# Reshaping an antibody Fv against a helix-turn-helix domain protein

The target is a bacterial helix-turn-helix domain protein: MAKAPENFAETVKEVRQQLGLSQEELAHELGVSFSTINRWENSKTVPFKLARRQFEAFCVRMKEQGKLKHD

The starting Fv: VH: EVQLVESGGGLVQPGGSLRLSCAASGFTFGDYEMNWVRQAPGKGLEWVGEIISVWSGGTTHYAESVKGRFTISRDDSKNSLYLQMNSLKTEDTAVYYCARLSVGLGPSGHPYSTLDPWGQGTTVTVSS VL: DIVMTQTPLSLSVTPGQPASISCKSSQSLLNIFGKLQLNWVLQKPGQSPQRLIYEASNRASGVPDRFSGSGSGTDFTLKISRVEAEDVGVYYCMQDLDPYTFGQGTKLEIK

Modelled complex:
């Protein structure tokens, strides 16, 4: 049974899993460090404004390319 | 094609409440941060608040002038943005616009953004 | 809040002549990527606002190339090389570094 992501950390993990990427591979795609992705997936806090916009823009691009799907 | 249409404006007494709606079409609504911006009669633009995209957990942030009185929410299944306004004051009198934050990535992976589109606005008048 | 100050607040221009609008921020708008988080927005008479320039100098889609933006840190300029009748309206600079604030607006009129 699929469950909707409840926070940023869960959303990052869901997106990465849909794309079939490791944390290191997602870090490479976004141009951030592996430790940044790991922190995003394991933190209860929302990242600062620019970091979240970077991830949001990536997700929009992946949806436009047909690589990512809501729900 | 991409459209935002605000509704729910009207006349309300100080201390009253009002709920504004913004209907979105032509894009995947849940992917985007949405903003409310207002314009008092004869004045400039003032940011009211934001609700961030589903990709970032959908949290809200507000201008200090409305914090504690206004609540932004969204229903992504209905492509709708809402602004609940409580404890209204005469200085809240304005045209209220919803606006989408369009985001993209530049060649270096940096994010860039712009408010586009804007709705036509809905008028709120707070007067006794 | 980051204060945005525009000059002039109104501008009357003969058609075909250039126009220049200044915007100053109370602090640097340079982000950690080295980009300027400064936008220009146009509100034509009786219309809602529309995007014009982002990142200080990038024209939004559909914006004529007679519009150009420039700036550094705290000082920004919007230029119109040859003003046309359709350019009338109020021009706002806006920062989105933290949180969002607008300048007071510059009303452009044709004389």
């Amino acid at each position: 049974m699929a469950k909707a992501p409840e926070n940023f950390a869960e959303t990052v993990k869901e997106v990465r899993q849909q794309l079939g990427l490791s944390q290191e591979e997602l870090a490479h795609e976004l141009g951030v460090s592996f430790s940044t992705i790991n922190r995003w997936e394991n933190s209860k806090t929302v990242p600062f404004k620019l970091a979240r916009r970077q991830f949001e823009a990536f997700c929009v691009r992946m949806k436009e390319q047909g690589k990512l799907k809501h729900d | 094609e991409v459209q935002l249409v605000e509704s729910g404006g009207g006349l309300v007494q100080p201390g009253g409440s009002l709920r504004l709606s913004c209907a979105a079409s032509g894009f995947t609504f849940g992917d985007y941060e949405m903003n409310w911006v207002r314009q008092a009669p004869g004045k400039g633009l003032e940011w009211v608040g934001e609700i961030i995209s589903v990709w970032s957990g959908g949290t809200t942030h507000y201008a200090e002038s409305v914090k504690g009185r206004f609540t932004i929410s969204r229903d992504d299944s209905k492509n709708s943005l809402y602004l609940q306004m409580n404890s209204l004051k005469t200085e809240d009198t304005a045209v209220y616009y919803c606006a989408r934050l369009s985001v993209g990535l530049g060649p270096s992976g940096h994010p860039y953004s712009t408010l586009d589109p804007w709705g036509q606005g809905t008028t709120v008048t707070v007067s006794s | 809040d980051i204060v945005m100050t525009q000059t002039p607040l109104s501008l009357s221009v003969t058609p075909g002549q250039p126009a220049s609008i200044s915007c100053k921020s109370s602090q640097s708008l340079l982000n950690i990527f080295g980009k300027l988080q400064l936008n220009w927005v146009l509100q034509k008479p009786g219309q809602s606002p529309q995007r014009l320039i982002y990142e200080a100098s990038n024209r939004a889609s559909g914006v004529p190339d007679r519009f150009s933006g420039s700036g550094s840190g705290t000082d920004f300029t919007l230029k119109i090389s040859r003003v046309e009748a359709e350019d009338v309206g109020v021009y706002y600079c806006m920062q989105d570094l933290d949180p969002y604030t607008f300048g007071q607006g510059t009303k452009l009129e044709i004389k």

All structures and changes in binding described here are computed predictions, not measurements.

## The VH loops around target Arg52 and Glu56

Step 1 tries VH p.Glu33Asp/p.Val54Thr/p.Ser56Glu (each chain is numbered sequentially, and residues without a VH or VL label are the target's). VH Glu33 forms salt bridges with Arg52 and Arg53, VH Val54 has no stable partner, and VH Ser56 rests against Arg52 and hydrogen-bonds to Glu56. The variant is predicted to perform worse than the starting design, which remains the baseline. No reliable complex emerges. Plausibly, the shorter aspartate reaches the arginines poorly, or the new glutamate repels Glu56.

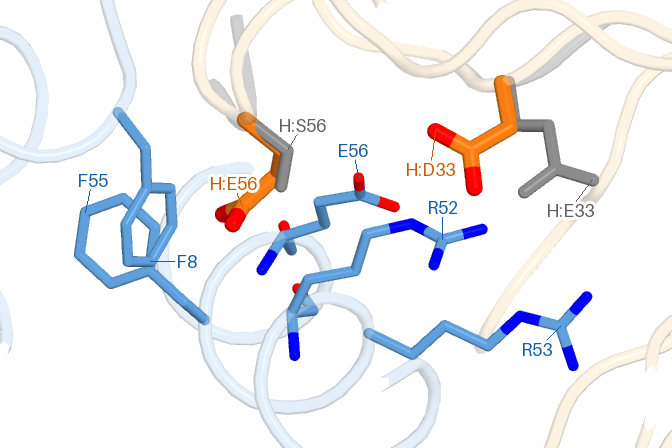
VH p.Glu33Asp/p.Ser56Glu laid onto the earlier pose near Arg52, Arg53 and Glu56, with old side chains gray, new ones orange and target residues blue. Here and below, any dashes link polar atoms that lie close in one sampled model; the text goes by what most predictions agree on, which may be fewer bonds.

Step 2 makes one swap, VH p.Ile52Asn, where the isoleucine lies against Arg52. Predicted affinity improves, and this becomes the baseline. The asparagine keeps that packing and adds a hydrogen bond to Arg52, suggesting that an amide suits the arginine's polar end better than hydrocarbon does. Elsewhere, VH Ser53 gains a backbone hydrogen bond with Glu56 and VH Asp31 meets Val60, while VH Trp55 and VH Leu105 lose some packing.

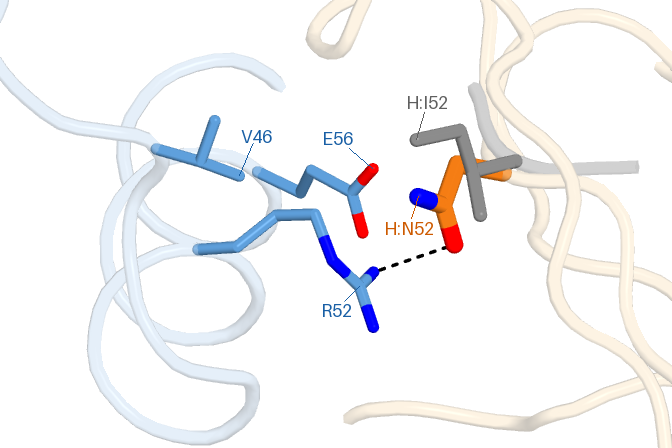
VH p.Ile52Asn with target Val46, Arg52 and Glu56.

In step 3, VH p.Ser53Arg replaces a serine that is hydrogen-bonded to Glu56. Relative to the baseline, the swap seems to strongly disfavor the modelled complex, and it is dropped. The variant cannot be placed on the target with confidence. Although arginine complements the charge of Glu56, this site probably has room only for a small side chain.

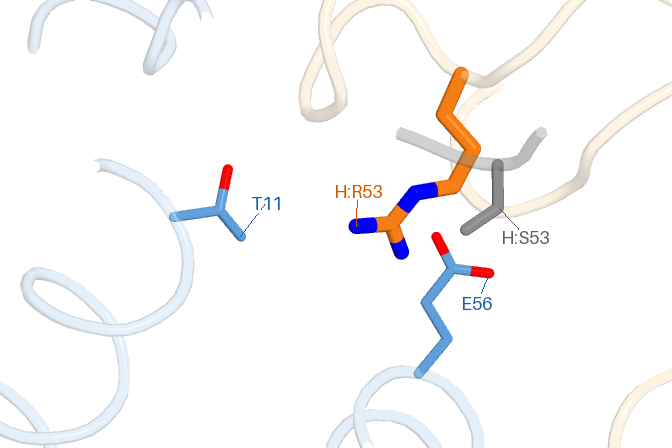
VH p.Ser53Arg with target Thr11 and Glu56.

## Both chains along the helix from target Lys49 to Ala57

Step 4 combines VH p.Gly57Ala/p.Val103Leu with VL p.Tyr100Asn. VH Gly57 makes no lasting contact, VH Val103 touches Ala57, and VL Tyr100 hydrogen-bonds to Arg53. This variant is predicted to outperform the baseline and replaces it. VH Ala57 now meets Asn7, VH Leu103 lies on Arg53 and Glu56, and VL Asn100 hydrogen-bonds to Lys49. VH Glu50 gains a salt bridge to Arg53, while VL Asp96 and VL Pro99 lose backbone hydrogen bonds to Lys49. Fuller packing may help, but no single swap can be credited.

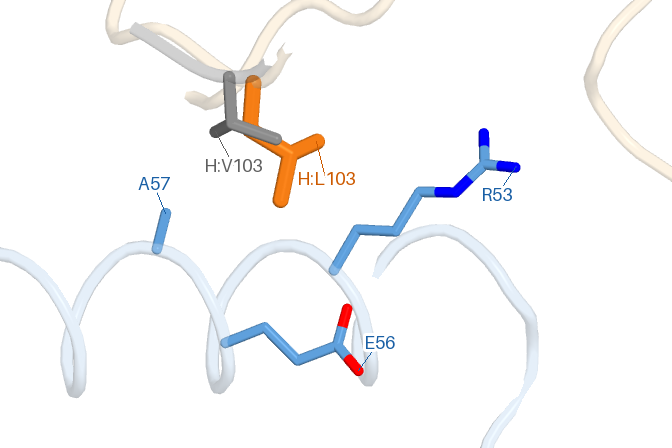
VH p.Val103Leu with target Arg53, Glu56 and Ala57.

Step 5 pairs VH p.Ser53Tyr with VL p.Asn100Trp, replacing hydrogen-bond partners of Glu56 and Lys49, respectively. Computed affinity falls sharply, and the baseline stands. No dependable binding geometry is found. Crowding at VH position 53 would agree with step 3, though the tryptophan could also be responsible.

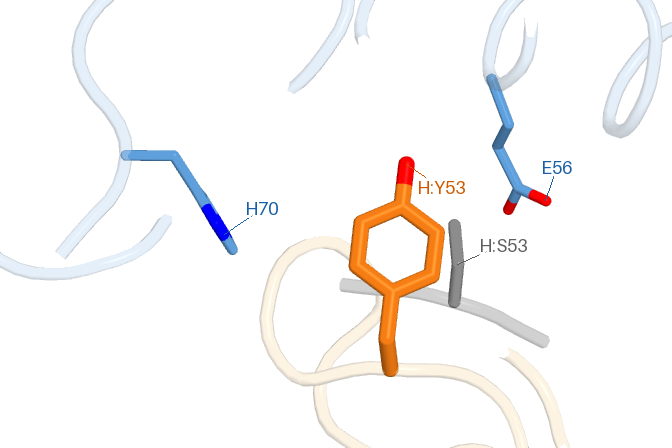
VH p.Ser53Tyr with target Glu56 and His70.

Step 6 introduces VH p.Gly106Pro and VL p.Phe33Gln. The glycine has no regular partner, while the phenylalanine leans on Leu50 and Gln54. In the model, the pair seems to favor complex formation, and both swaps are kept. VL Gln33 still touches Leu50 and now hydrogen-bonds to Gln54, a plausible fit for a partly polar surface. The proline does not engage the target, but it might stiffen CDR-H3.

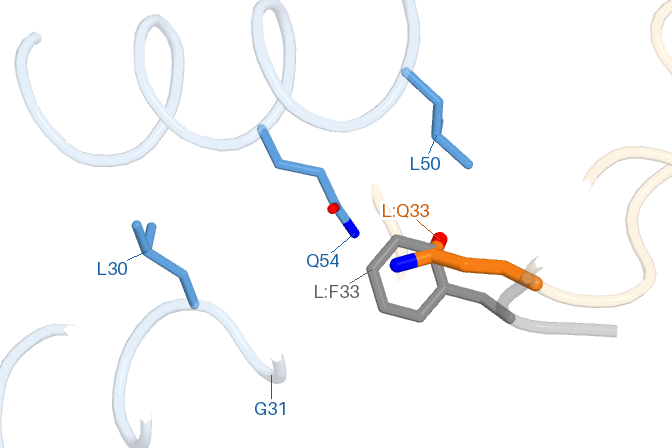
VL p.Phe33Gln with target Leu50 and Gln54.

Step 7, VL p.Gln33Val/p.Asp96Glu, alters that glutamine and an aspartate salt-bridged to Lys49 and Arg53. The variant is predicted to perform on par with the baseline and is not adopted. The valine keeps Leu50 but gives up the bond to Gln54. The glutamate keeps the Arg53 bridge and meets Lys49 through a backbone hydrogen bond. VL Pro99 also regains its bond to Lys49, while VH Glu50 loses Arg53, so gains and losses may cancel.

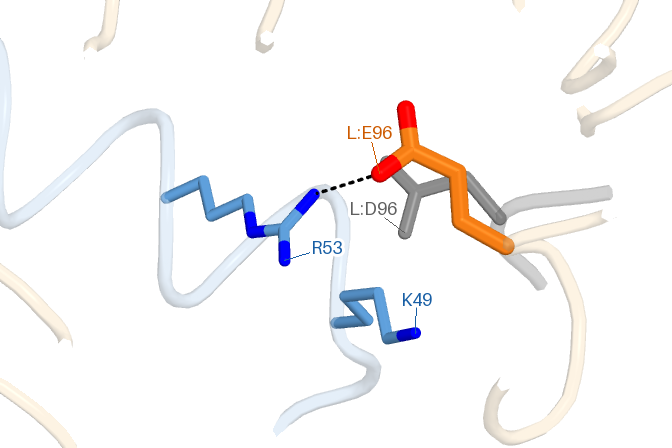
VL p.Asp96Glu with target Lys49 and Arg53.

Step 8 is VH p.Ser56Ile/p.Pro111Leu. The serine sits against Phe8, Arg52 and Glu56, hydrogen-bonding to the last, and the proline touches Gln54. Predicted affinity rises, giving a new baseline. VH Ile56 trades the hydrogen bond for contact with Phe55, and VH Leu111 covers Arg53 as well as Gln54. The added nonpolar contact may outweigh the losses, which include the bridge from VH Glu33 to Arg52.

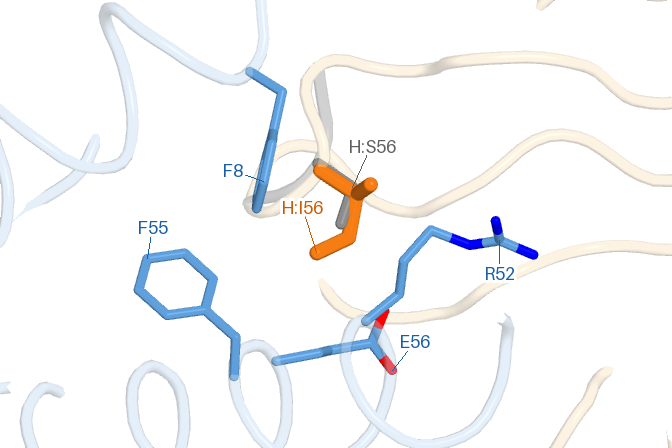
VH p.Ser56Ile with target Phe8, Arg52, Phe55 and Glu56.

## The CDR-H2 tip and the target's basic patch

Step 9 joins VH p.Val54Leu/p.Ile56Tyr to VL p.Leu97Trp. VH Val54 touches His70, VH Ile56 has the contacts just described, and VL Leu97 makes a backbone hydrogen bond to Lys49. Relative to the baseline, the set is predicted to strongly disfavor complex formation and is discarded. The His70 and Lys49 contacts survive, but the tyrosine meets Pro47 instead of Phe55, and VH Glu33 comes close to the like-charged Glu56. Three larger side chains may shift the fit, although the contacts hardly explain so large a drop.

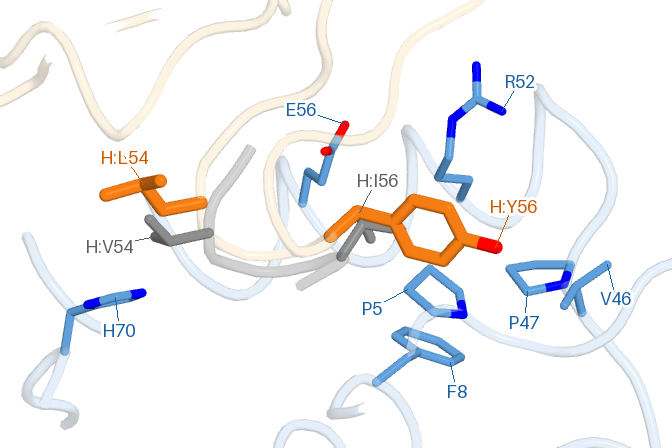
VH p.Val54Leu/p.Ile56Tyr with target Phe8, Pro47, Arg52, Glu56 and His70.

Step 10 tests VH p.Glu33Arg/p.Glu50Pro with VL p.Asn31Pro. In the baseline, VH Glu33 pairs with Arg53, VH Glu50 pairs with Arg52, and VL Asn31 touches Leu50. The variant is expected to perform far worse and is set aside. Its position on the target is uncertain. Removing two acids and adding a base probably spoils the match to the target's arginines, and the prolines may distort the backbone.

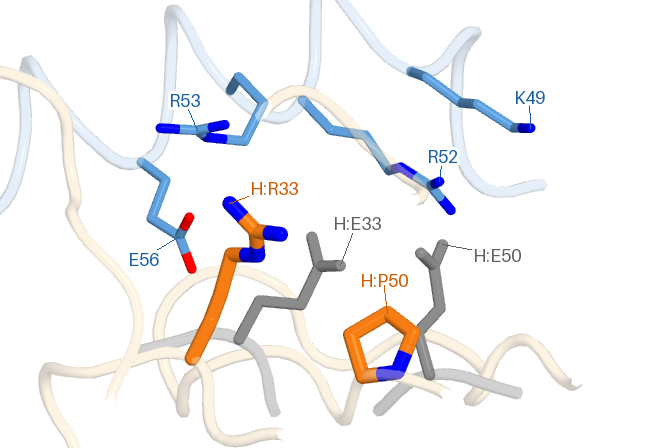
VH p.Glu33Arg/p.Glu50Pro with target Lys49, Arg52, Arg53 and Glu56.

Step 11 makes VH p.Glu33Trp and VL p.Asp96Tyr. Both acids form salt bridges with Arg53, and the aspartate also reaches Lys49. Modelled affinity worsens greatly, so neither swap is kept. There is no trustworthy structure to inspect, but bulky, uncharged rings seem poor substitutes for carboxylates beside this basic patch.

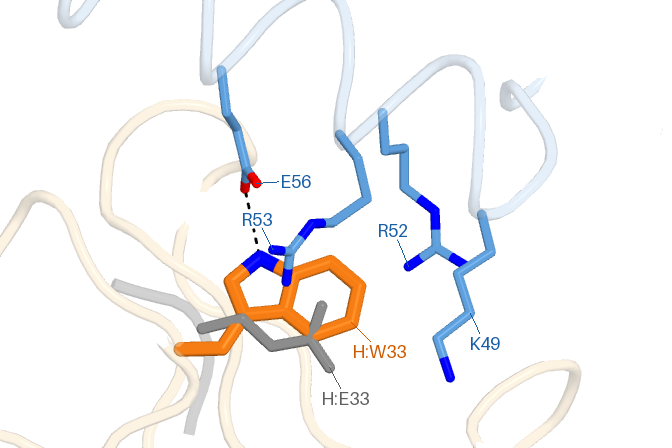
VH p.Glu33Trp with target Lys49, Arg52, Arg53 and Glu56.

Step 12, VL p.Gln33Asn/p.Leu97Ile, changes a glutamine that now only rests on Leu50 and a leucine with a backbone bond to Lys49. The swaps seem to leave predicted complex formation unaffected, and the baseline stays. The asparagine merely grazes Leu50 and Gln54, as the isoleucine does Lys49, which suggests that the former contacts contribute little here.

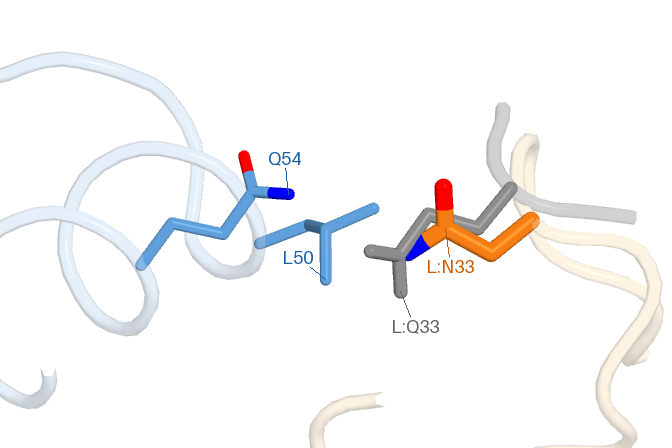
VL p.Gln33Asn with target Leu50 and Gln54.

Step 13 couples VH p.Val54Arg with VL p.Asn100Val. The old valine lies against His70, and the asparagine hydrogen-bonds to Lys49. The variant is predicted to perform much worse than the baseline and is rejected. VH Arg54 hydrogen-bonds to His70 but brings positive charge near Lys63, while VL Val100 finds no stable partner. Repulsion, the lost polar contact or both could account for this.

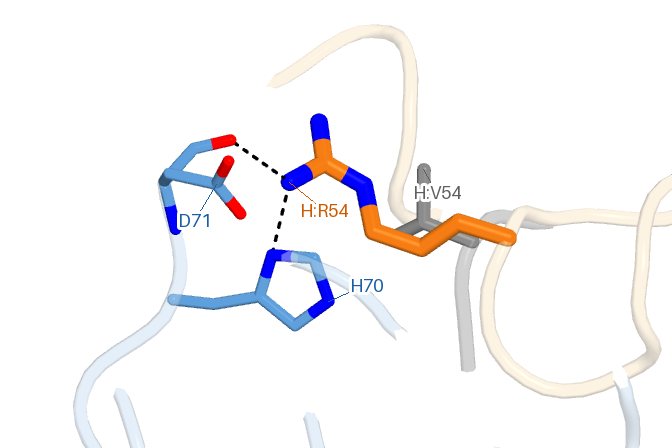
VH p.Val54Arg with target His70 and Asp71.

Step 14 is VH p.Trp55Glu/p.Leu101Gln. The tryptophan nestles among Val15, Glu56, Cys59, Leu68 and His70, and the leucine lies along Arg53. Computed affinity drops steeply, leaving the baseline unchanged. The model settles on no convincing complex. A glutamate is unlikely to replace a broad ring in a largely nonpolar site beside Glu56, though its effect cannot be separated from that of the glutamine.

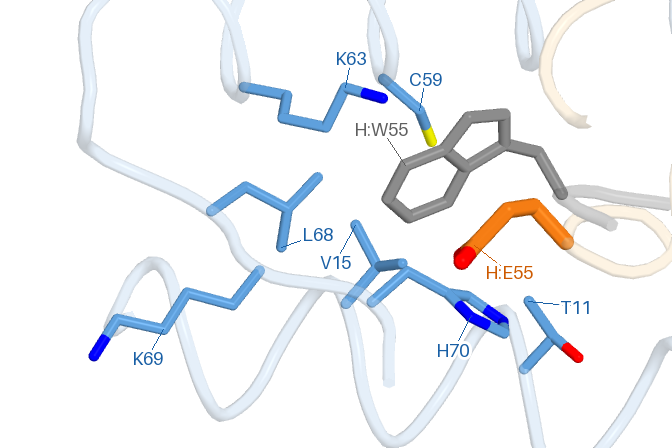
VH p.Trp55Glu laid onto the earlier pose, with target Val15, Cys59, Leu68 and His70.

Step 15, VH p.Ile56Ser/p.Pro106Leu, changes the isoleucine that touches Phe8, Arg52, Phe55 and Glu56, and a proline with no consistent contact. Complex formation appears unaffected in the prediction, and the baseline is retained. The serine loses both phenylalanines but recovers its hydrogen bond to Glu56, and VH Glu33 again bridges to Arg52. Polar contacts may thus compensate for packing, a caution against crediting step 8 to isoleucine alone.

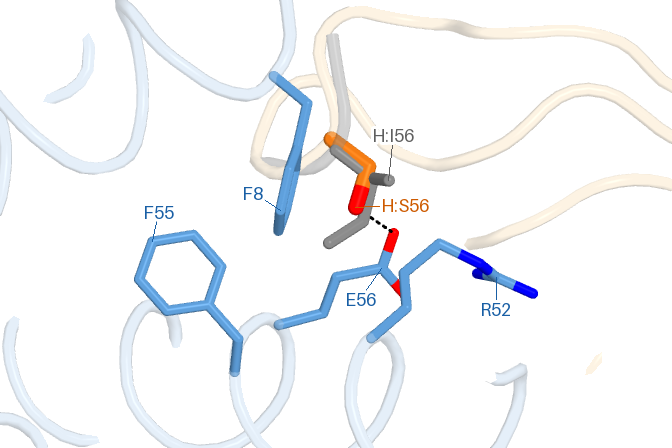
VH p.Ile56Ser with target Phe8, Arg52, Phe55 and Glu56.

## The VL loops at target Lys49 and Leu50, and their VH neighbors

Step 16 tries VL p.Ile32Ala/p.Asp98Gly. The isoleucine rests on Leu50, and the aspartate only brushes Lys49. Against the target, this variant is predicted to do better, and it becomes the baseline. VL Ala32 scarcely reaches Leu50, VL Gly98 takes over the backbone bond to Lys49 from VL Leu97, and VH Asn52 regains packing against Arg52. Glycine's flexibility may let CDR-L3 fit more comfortably, but neither swap is tested alone.

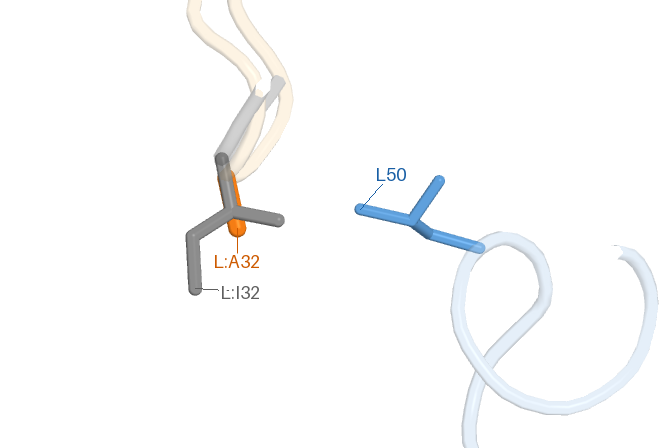
VL p.Ile32Ala with target Leu50.

Step 17 combines VH p.Glu33Gln/p.Ser53Tyr with VL p.Asn31Asp. The glutamate pairs with Arg53, the serine sits against Glu56 and hydrogen-bonds to it, and the asparagine skims Leu50. Predicted affinity is far lower, and the swaps are dropped. No binding mode is well supported. Both likely causes have appeared before: loss of the acid at VH position 33 and bulk at VH position 53.

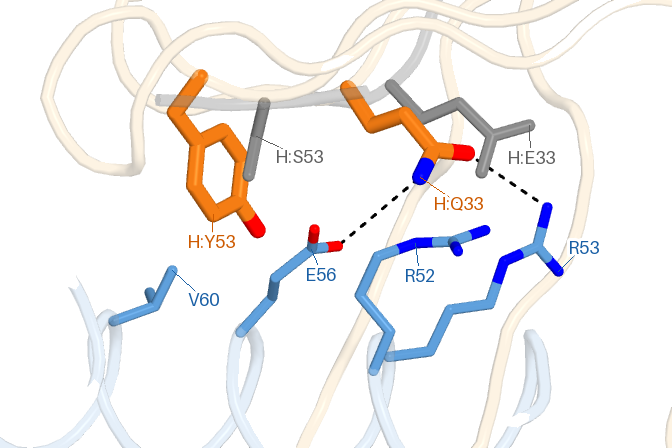
VH p.Glu33Gln/p.Ser53Tyr with target Arg52, Arg53, Glu56 and Val60.

Step 18, VL p.Pro99Phe/p.Asn100Tyr, replaces two residues now in only slight contact with Lys49. Relative to the baseline, the pair seems to disfavor the modelled complex and is not kept. The phenylalanine meets Phe48 and makes a backbone bond to Lys49, to which the tyrosine also hydrogen-bonds. However, VH Thr59 loses Val46, and VH Leu103 loses Glu56 and Ala57. The local gains in VL may come at the cost of VH packing.

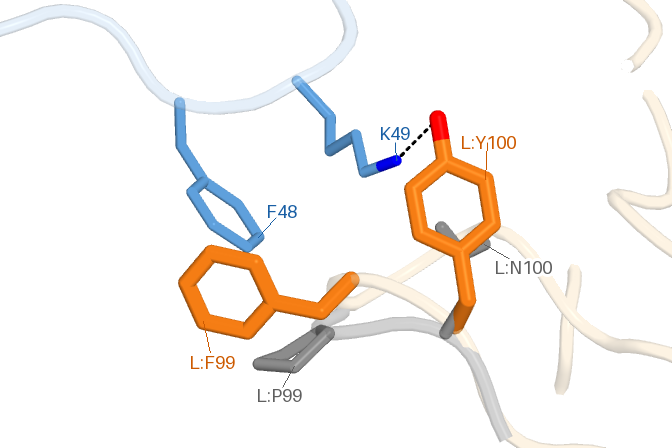
VL p.Pro99Phe/p.Asn100Tyr with target Phe48 and Lys49.

## The interface as a whole

The best design is the baseline from step 16, predicted to bind far better than the start. It carries VH p.Ile52Asn/p.Ser56Ile/p.Gly57Ala/p.Val103Leu/p.Gly106Pro/p.Pro111Leu and VL p.Ile32Ala/p.Phe33Gln/p.Asp98Gly/p.Tyr100Asn.

Its sequence: VH: EVQLVESGGGLVQPGGSLRLSCAASGFTFGDYEMNWVRQAPGKGLEWVGEINSVWIAGTTHYAESVKGRFTISRDDSKNSLYLQMNSLKTEDTAVYYCARLSLGLPPSGHLYSTLDPWGQGTTVTVSS VL: DIVMTQTPLSLSVTPGQPASISCKSSQSLLNAQGKLQLNWVLQKPGQSPQRLIYEASNRASGVPDRFSGSGSGTDFTLKISRVEAEDVGVYYCMQDLGPNTFGQGTKLEIK

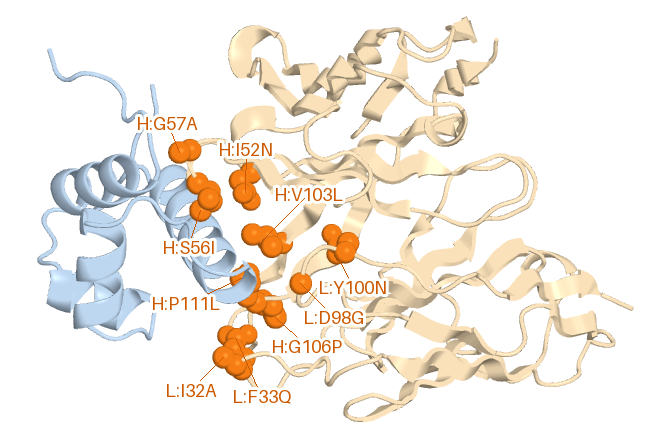
The final complex, with the target pale blue, the binder pale orange and side chains that differ from the start as orange spheres.

The predictions favor acids facing the target's basic patch: VH Glu33 at Arg53, VH Glu50 at Arg52, and VL Asp96 at Lys49 and Arg53, where glutamate also seems tolerated. Leucines at VH positions 101, 103 and 111 pack around Arg53, and VH Ser113 hydrogen-bonds to it. Farther along, VH Asp31 pairs with Lys63.

In CDR-H2, they favor the amide of VH Asn52 against Arg52 and the small, polar VH Ser53 against Glu56, the two preferences supported by single swaps. VH Trp55 supplies a large ring for the site around Val15, Cys59 and Leu68, and VH position 56 accepts isoleucine or serine. On the VL side, modest side chains suffice near Leu50, with a backbone hydrogen bond to Lys49.

Designs fare worse in the predictions when they replace VH Glu33 or VH Trp55, enlarge VH position 53 or 54, place like charges near Glu56 or Lys63, or add aromatic bulk to CDR-L3. Most of these cautions rest on combined swaps, so they mark patterns to avoid rather than the cost of any one residue.